Biochemist: Which surface does the binder cover? The target is a DUF4183 domain-containing protein from the Terrabacteria group: MPLKIMKLAITATAETVTAPTVSRFFYEVGATVIGEAVLTIDAADFVNDTGGAVTSLPELTANNSYIEVYVNGVLQMEGLLTYTPGATGTGQLVIDVPNGSTIEANSPVVLVVANFAPTTSVDITT

The starting antibody Fv is: VH: EVQLQQSGAELVRPGASVKLSCTASGFTSTNFYIHWVKQRPEQGLEWIGRINPARGKIRYAPKFQDKATITADTSSNTAYLQLSSLTSEDTAVYYCTREVYRGKGYKYYWGQGTTLTVSS VL: DIQMTQTTSSLSASLGDRVTISCRASQDISNYLNWYQQKPDGTVKLLIYYTDKLESGVPSRFSGSGSGTDYSLTISNLEQEDIATYFCQQPYQIPPTFGGGTKVEIK

Here is the predicted structure of the unmutated complex.
Amino acid sequence: MPLKIMKLAITATAETVTAPTVSRFFYEVGATVIGEAVLTIDAADFVNDTGGAVTSLPELTANNSYIEVYVNGVLQMEGLLTYTPGATGTGQLVIDVPNGSTIEANSPVVLVVANFAPTTSVDITT
Amino acid sequence: EVQLQQSGAELVRPGASVKLSCTASGFTSTNFYIHWVKQRPEQGLEWIGRINPARGKIRYAPKFQDKATITADTSSNTAYLQLSSLTSEDTAVYYCTREVYRGKGYKYYWGQGTTLTVSS
Amino acid sequence: DIQMTQTTSSLSASLGDRVTISCRASQDISNYLNWYQQKPDGTVKLLIYYTDKLESGVPSRFSGSGSGTDYSLTISNLEQEDIATYFCQQPYQIPPTFGGGTKVEIK
Repeated sequence: MPLKIMKLAITATAETVTAPTVSRFFYEVGATVIGEAVLTIDAADFVNDTGGAVTSLPELTANNSYIEVYVNGVLQMEGLLTYTPGATGTGQLVIDVPNGSTIEANSPVVLVVANFAPTTSVDITT
Repeated sequence: EVQLQQSGAELVRPGASVKLSCTASGFTSTNFYIHWVKQRPEQGLEWIGRINPARGKIRYAPKFQDKATITADTSSNTAYLQLSSLTSEDTAVYYCTREVYRGKGYKYYWGQGTTLTVSS
Repeated sequence: DIQMTQTTSSLSASLGDRVTISCRASQDISNYLNWYQQKPDGTVKLLIYYTDKLESGVPSRFSGSGSGTDYSLTISNLEQEDIATYFCQQPYQIPPTFGGGTKVEIK
């Protein structure tokens, strides 16, 4: 009597939701910054997308986040930036201003923080 | 707030070297400048140099370039000032400061100072 | 280098007096001018930054003014605890530079 190999029939359906949380923060430089220097912007120095007060900078989701910093509309290279999440007094953005560079007074600085927390549900049918 | 704790007073002989320390607390980032300043009663305040621990950027005043070595240890948030070939001219109070830019300018927050006496 | 000059090295005043300390820069420093108080024990504290901004926790009797190359610190009502040496500083350009200090004493 020959042995038969039993087949297991499995069907999986997955649905993924990837909608990101994007926060934008705005700051106007109060006085000209001449390199070589660093510009430190505390969480409380920003205003949010509605012009309202900011009390904290968001945590970054590990491996599922990015920040972008614009000075006068120009995207800044990551190596010039230090982002620290947290409340007023702890949360801050530091921008390196290299030798030979200047950030003029009244220059807008925009910080964009994007966090992703995708969720996947799986239905298994046998 | 910003807190800088400097090492204690030093009494050393001419020709020796000394290493002064300055520890910052209350921060989560080391991307800022720490400056060293020398004060003698008749000479006022003299800038020695600065370091950004996170970036490893160091600048010296020309008159201190052969006298001073500034280093930092980011794991302990400590900056160091080493002075070599000590003479009576090096007898002074040495301050470390943290540079902060917020709003409309740079502010310096000062450590308590370290008195160095170079004496036979 | 930007030189900072405090022509008055020492002044005497009575309690309650209005005291003004002057500081001059060798070139325009665009209001980037700080004032520091050094107590006799050597403790140094920021009083005023950016010409006229009062640091948190500093009594309102301290005020700053000026522009361009000429700046001043005013103590509106001198108190015993204000006996100290006052330094101006430009933090604007490297090297940062300091005035020679003005020692305030009570008559």

Structural biologist: It covers the target's loop around G30 to E36, the strand that follows, and neighboring strands carrying T82 and D96. Numbering runs sequentially along each chain, with no antibody scheme. Every structure and binding outcome here is computed, not measured.

Biochemist: What does heavy-chain R55Q do to predicted affinity?

Structural biologist: It lowers it sharply. In CDR-H2, R55 forms a salt bridge with target D96 and a hydrogen bond to the target's G79 backbone. Glutamine is shorter and neutral, so it probably cannot replace them, and the mutant has no reliable pose.

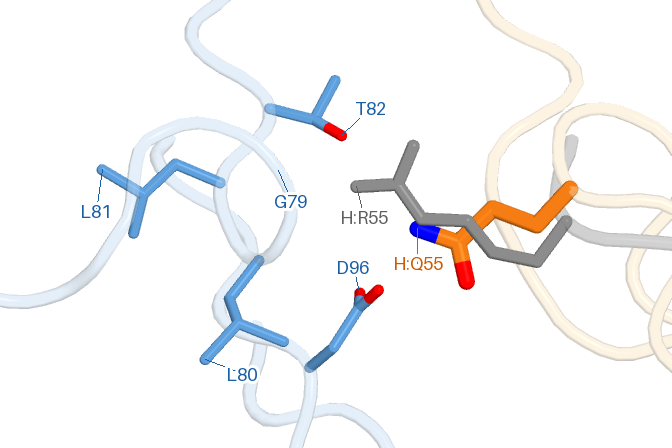
Heavy-chain R55Q is superposed on the template near target G79, T82 and D96, with the old side chain gray, the new one orange and target residues blue. Throughout, dashed lines are the polar contacts of just the one model drawn; the description keeps to bonds found in a majority of the models.

Biochemist: Does heavy-chain Y33T make a better binder?

Structural biologist: No, a worse one is predicted. Y33 in CDR-H1 rests against target A37 and V38. The mutant's placement is uncertain, but a small threonine probably cannot cover that nonpolar patch as a ring does.

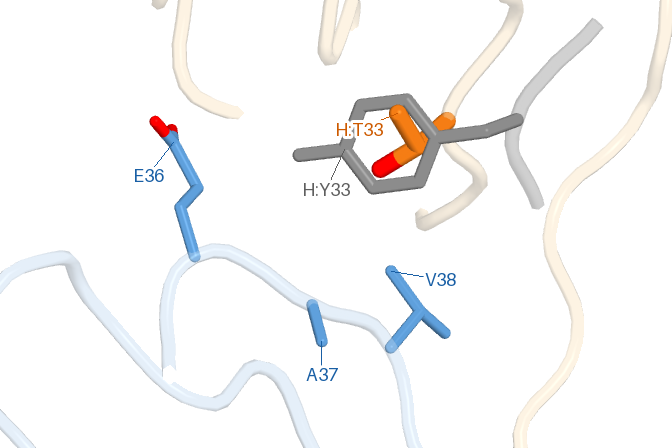
Heavy-chain Y33T is shown with target E36, A37 and V38.

Biochemist: True or false: with heavy-chain R102Q and G103A, predicted binding falls below the template's.

Structural biologist: True, it falls. In CDR-H3, R102 pairs with target D42 and D45, while G103 grazes target Y27, G30 and A31. No dependable pose emerges. Lost arginine contacts or a constrained loop could be responsible, and this pair cannot separate them.

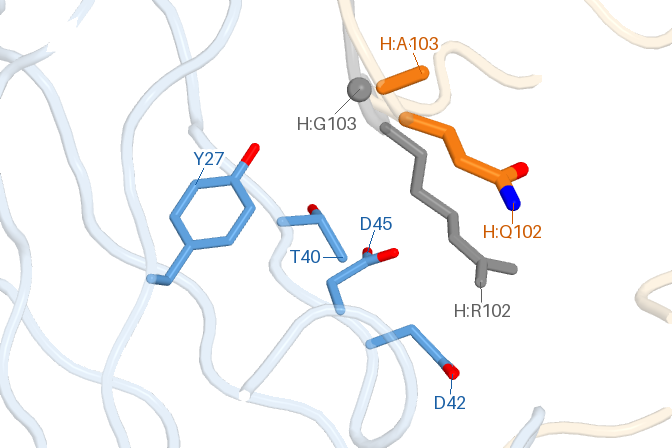
Heavy-chain R102Q and G103A appear near target Y27, D42 and D45.

Biochemist: Are heavy-chain Y33F and R50E together likely to make the binder stickier?

Structural biologist: No, likely far less sticky, with no trustworthy pose. Phenylalanine keeps the ring that meets target A37 and V38. R50 in CDR-H2 bonds to target E36 through both charge and backbone, so glutamate would put acid beside acid. I suspect repulsion, though neither mutation is isolated.

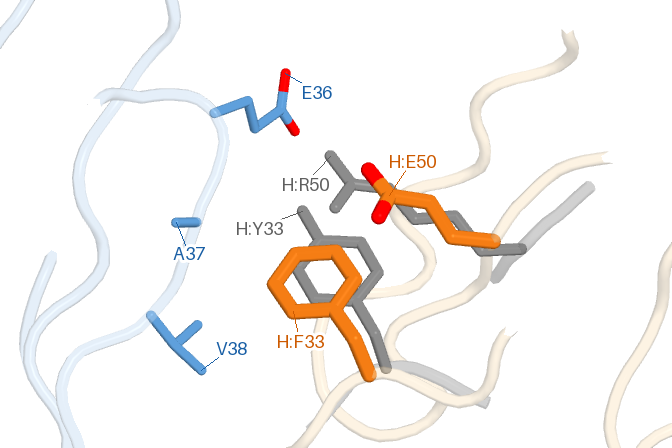
Heavy-chain Y33F and R50E are drawn with target E36, A37 and V38.

Biochemist: Do heavy-chain R55A and Y101W weaken the interaction?

Structural biologist: Yes, severely in the prediction, and the docking is unresolved. Alanine cannot make R55's link to target D96. Y101 in CDR-H3 lies against target V33 and L39 and hydrogen-bonds to the target's A31 backbone. Tryptophan might crowd that site, but losing R55 could suffice.

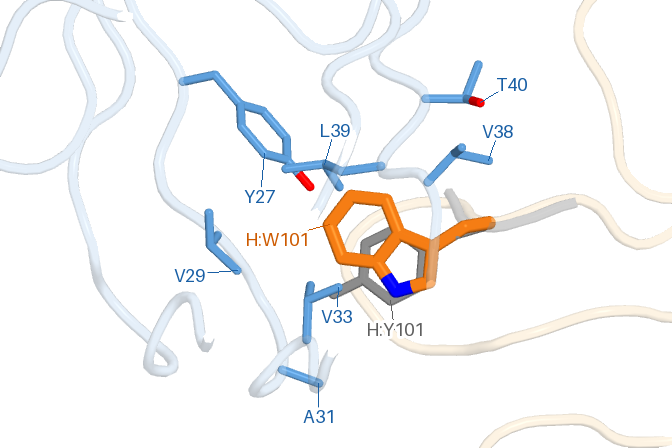
Heavy-chain Y101W is superposed on the template near target A31, V33 and L39.

Biochemist: What does heavy-chain K104S do to affinity?

Structural biologist: It raises the predicted affinity, so this mutant becomes the template. K104 in CDR-H3 leans on target G30 without a charged partner. Serine only brushes target G30 and A31, but heavy-chain Y106 gains a hydrogen bond to the target's I34 backbone. The smaller residue may let the loop settle.

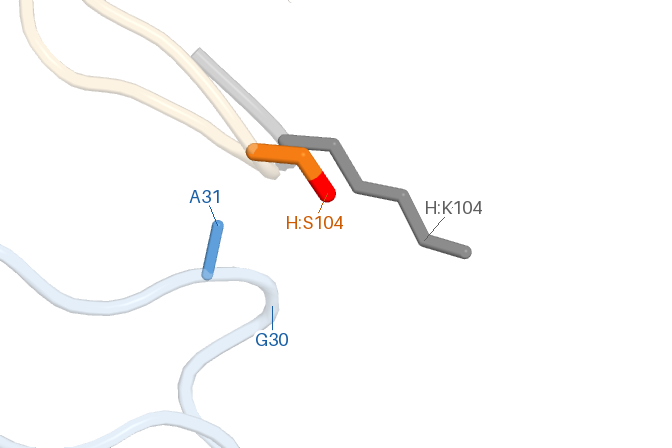
Heavy-chain K104S is shown beside target G30 and A31.

Biochemist: Does heavy-chain S29G improve the binder?

Structural biologist: No, it is predicted to be worse. S29 in CDR-H1 lightly touches target T82, T84 and Q92, and glycine keeps no consistent contact. Such faint contacts hardly explain the loss; added loop flexibility might.

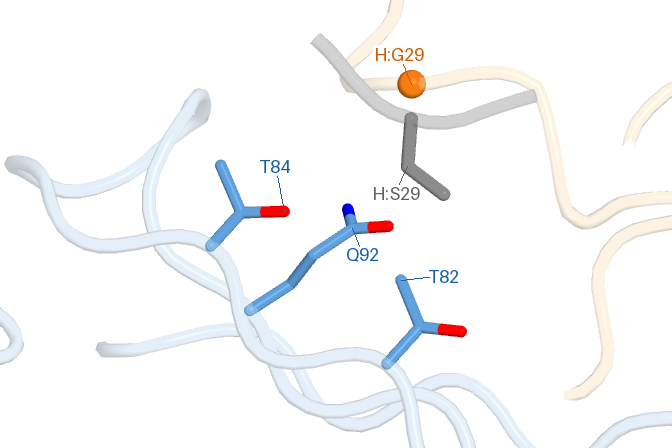
Heavy-chain S29G appears with target T82, T84 and Q92.

Biochemist: True or false: with light-chain Y92V, the binder no longer binds as well as the template.

Structural biologist: False, it is predicted to bind better, and V92 is carried forward. Both residues at this CDR-L3 position pack against target I34. With valine, heavy-chain Y101 gains a backbone-to-backbone hydrogen bond with target V38, and heavy-chain S104 bonds to the target's A31 backbone. A compact hydrophobe may allow closer seating.

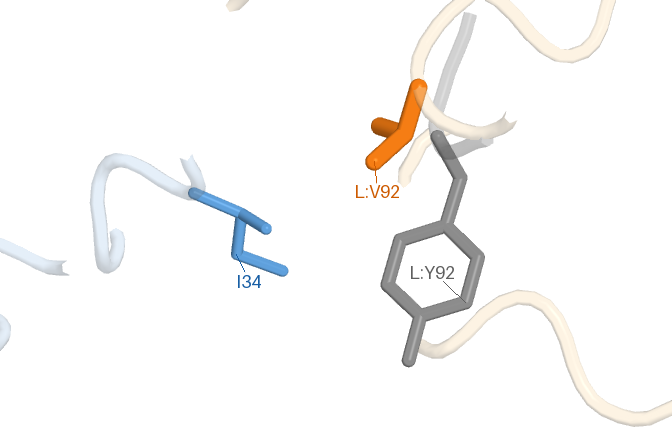
Light-chain Y92V is drawn against target I34.

Biochemist: Is heavy-chain Y33R likely to make it stickier?

Structural biologist: No, likely much less sticky. The ring's packing on target A37 and V38 disappears, and the binder adopts a different pose, with arginine just skimming target T40 and V94. A flexible, charged side chain seems ill suited to that nonpolar patch.

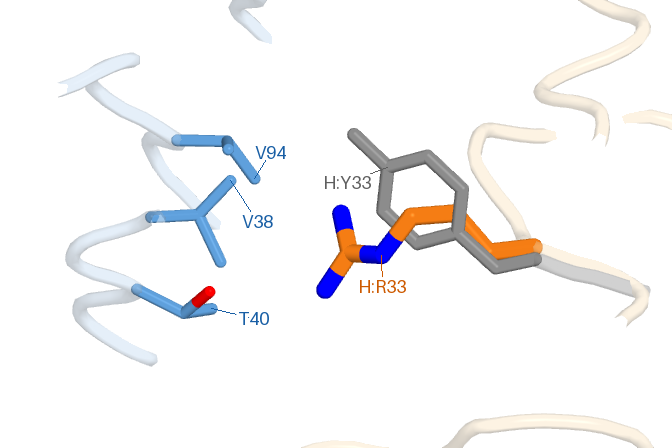
Heavy-chain Y33R is shown with the two designs superposed, near target V38, T40 and V94.

Biochemist: Does heavy-chain K57Y weaken the interaction?

Structural biologist: Yes, greatly, by prediction. K57 in CDR-H2 forms a salt bridge with target E36, which tyrosine scarcely contacts. Heavy-chain R50 gains packing on that glutamate, but the recently gained bonds to target V38 and A31 vanish, as does light-chain Y32's packing on target I34. The lysine may help position the whole interface.

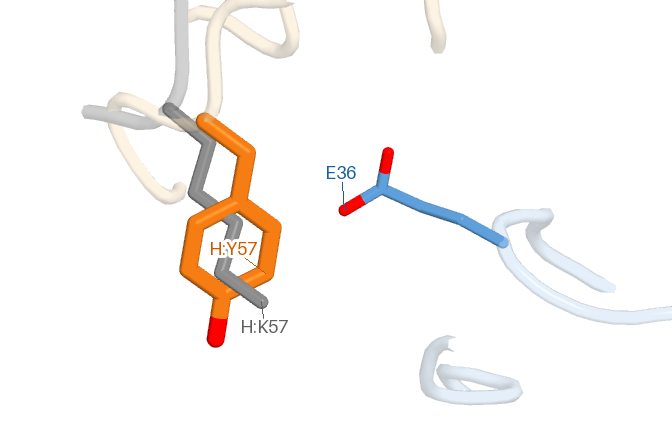
Heavy-chain K57Y appears beside target E36.

Biochemist: What do heavy-chain Y33F and Y101F do to affinity?

Structural biologist: They raise it in the prediction, and both enter the template. F33 keeps target A37 and V38 and adds packing on E36. F101 gives up tyrosine's hydrogen bonds to the target's A31 and T32 backbone and packs there instead, retaining target V33 and L39 and backbone bonds to V38 and T40. Heavy-chain K57 and V100 gain packing on target E36 and V38 respectively, while heavy-chain S104 loses its hydrogen bond. The rings apparently matter more than their hydroxyls, but neither mutation can be credited alone.

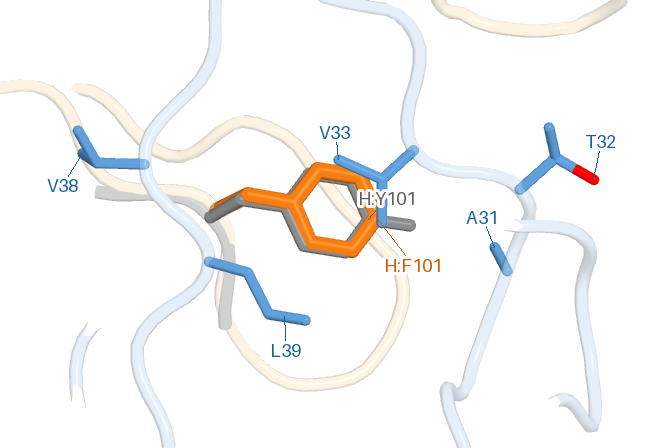
Heavy-chain Y101F is drawn among target A31, T32, V33, V38 and L39.

Biochemist: Does heavy-chain T28H make a better binder?

Structural biologist: No, predicted binding is about the same, so the template stands. T28 in CDR-H1 grazes target T84 and T90, and histidine packs against T90. Extra contact at this apparent rim seems to add little.

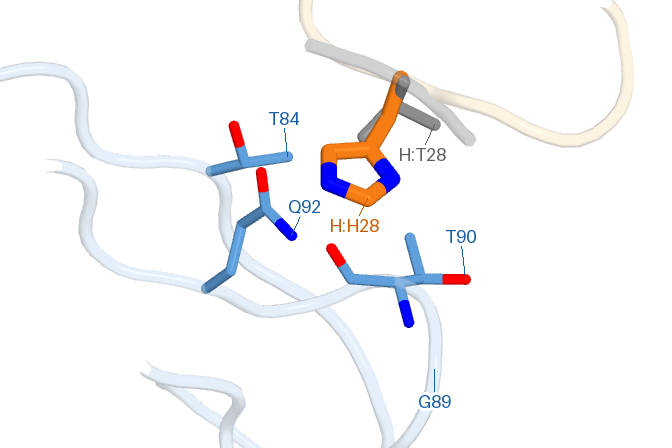
Heavy-chain T28H is shown near target T84 and T90.

Biochemist: True or false: with heavy-chain F33G and light-chain V92N, it binds less well than the template.

Structural biologist: True, far less well in the prediction, with no credible pose. Glycine removes the ring covering target E36, A37 and V38, while asparagine puts a polar group where valine meets target I34. Either loss of nonpolar packing could contribute.

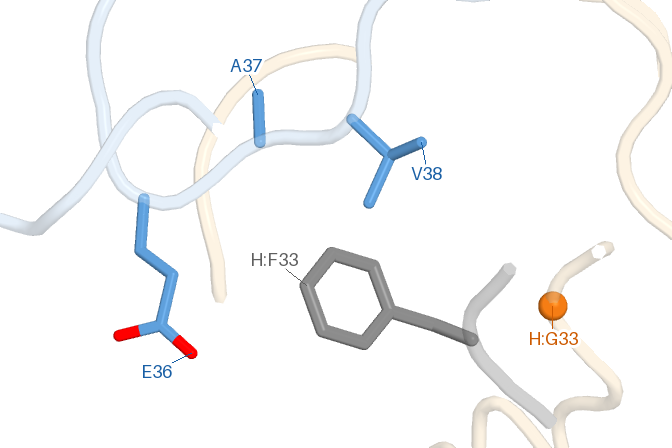
Heavy-chain F33G appears with target E36, A37 and V38.

Biochemist: Is heavy-chain F101L likely to make it stickier?

Structural biologist: No, likely far less sticky. Leucine packs on target V33, V38 and L39, but loses A31, T32 and the backbone bond to V38. Heavy-chain N31, K57 and V100 also lose packing, and a salt bridge gained between heavy-chain R102 and target D42 does not compensate. This site seems to need a ring's shape as well as hydrophobicity.

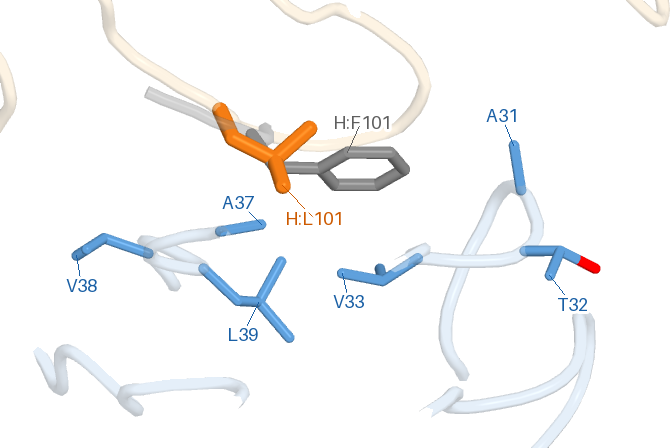
Heavy-chain F101L is drawn among target A31, T32, V33, V38 and L39.

Biochemist: Do heavy-chain Y106L and light-chain Y50W weaken the interaction?

Structural biologist: Yes, a large loss is predicted. In CDR-H3, leucine loses Y106's hydrogen bond to the target's I34 backbone and makes no stable contact. In CDR-L2, tryptophan packs on target A31 as tyrosine does. Heavy-chain F33, K57 and V100 lose packing, although heavy-chain R102 gains the bridge to target D42. The missing bond and the added bulk are both plausible causes.

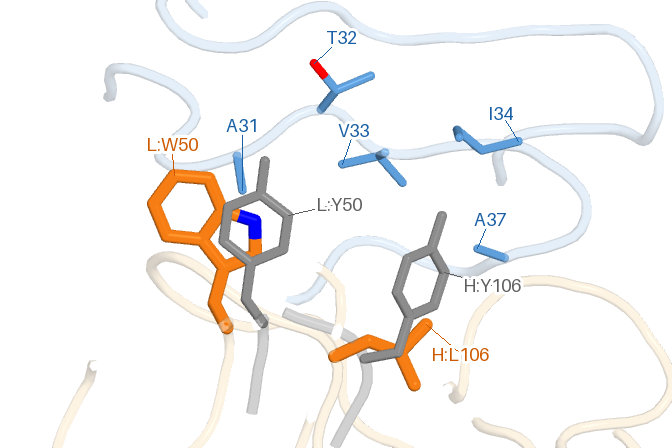
Heavy-chain Y106L and light-chain Y50W are shown along target A31 to I34.

Biochemist: What does heavy-chain R102Y do to affinity?

Structural biologist: Nothing meaningful is predicted, and the template keeps arginine. R102 packs on target D42 and forms a salt bridge with D45. Tyrosine packs on target T40, D42 and D45 and hydrogen-bonds to D45. That seems an even trade, suggesting the charge is dispensable.

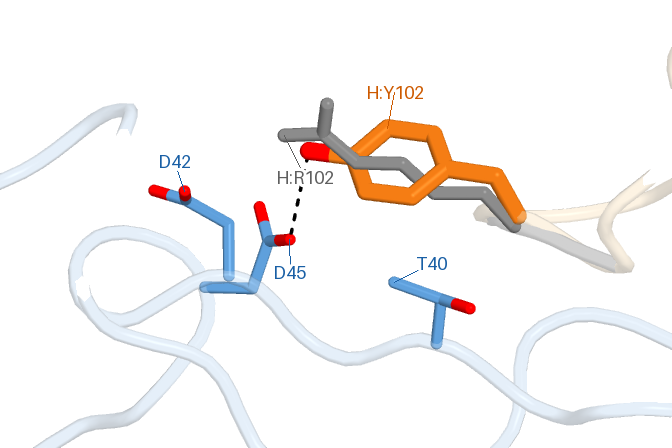
Heavy-chain R102Y appears with target T40, D42 and D45.

Biochemist: Does heavy-chain R50F make a better binder?

Structural biologist: No, it is predicted to be about the same and is not kept. The salt bridge to target E36 gives way to a glancing contact, but heavy-chain K57 and R59 probably still satisfy that acid. This fits the earlier R50E pair suffering from repulsion more than from a missing bridge.

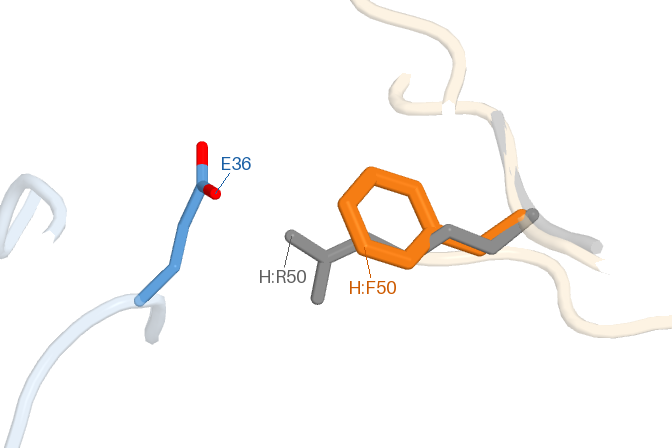
Heavy-chain R50F is drawn beside target E36.

Biochemist: Which design is best overall?

Structural biologist: The one with heavy-chain Y33F, Y101F and K104S plus light-chain Y92V. Its modelled interface is confident, and it is predicted to bind far better than the starting Fv: VH: EVQLQQSGAELVRPGASVKLSCTASGFTSTNFFIHWVKQRPEQGLEWIGRINPARGKIRYAPKFQDKATITADTSSNTAYLQLSSLTSEDTAVYYCTREVFRGSGYKYYWGQGTTLTVSS VL: DIQMTQTTSSLSASLGDRVTISCRASQDISNYLNWYQQKPDGTVKLLIYYTDKLESGVPSRFSGSGSGTDYSLTISNLEQEDIATYFCQQPVQIPPTFGGGTKVEIK

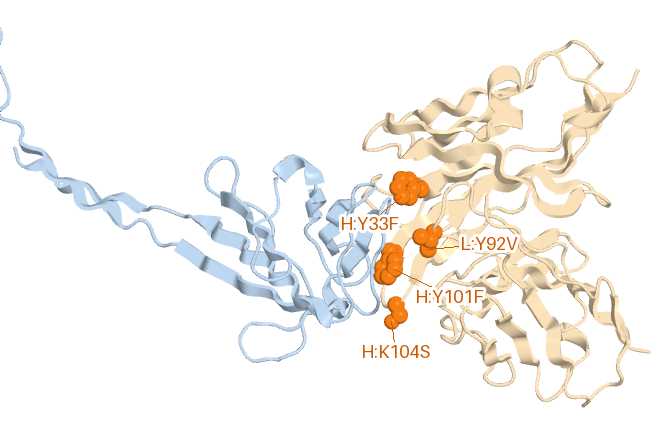
The final complex shows the target pale blue, the binder pale orange and the side chains that differ from the start as orange spheres.

Biochemist: So what does this target want from a binder?

Structural biologist: The predictions favor aromatic packing flanked by specific salt bridges. Phenylalanines suit heavy-chain 33, over target A37 and V38, and heavy-chain 101, against target V33 and L39, where the binder's backbone also pairs with the target strand. Heavy-chain R55 should face target D96, and heavy-chain K57 target E36. Around the target's loop, they favor a small serine at heavy-chain 104, a compact hydrophobe at light-chain 92 and, less certainly, heavy-chain Y106 for its hydrogen bond.

There is latitude in the heavy chain for histidine at 28, phenylalanine at 50 or tyrosine at 102. The predictions argue against small or charged residues at heavy-chain 33, leucine at 101, glycine at 29, giving up the basic residues at 55 or 57, and probably placing an acid opposite target E36.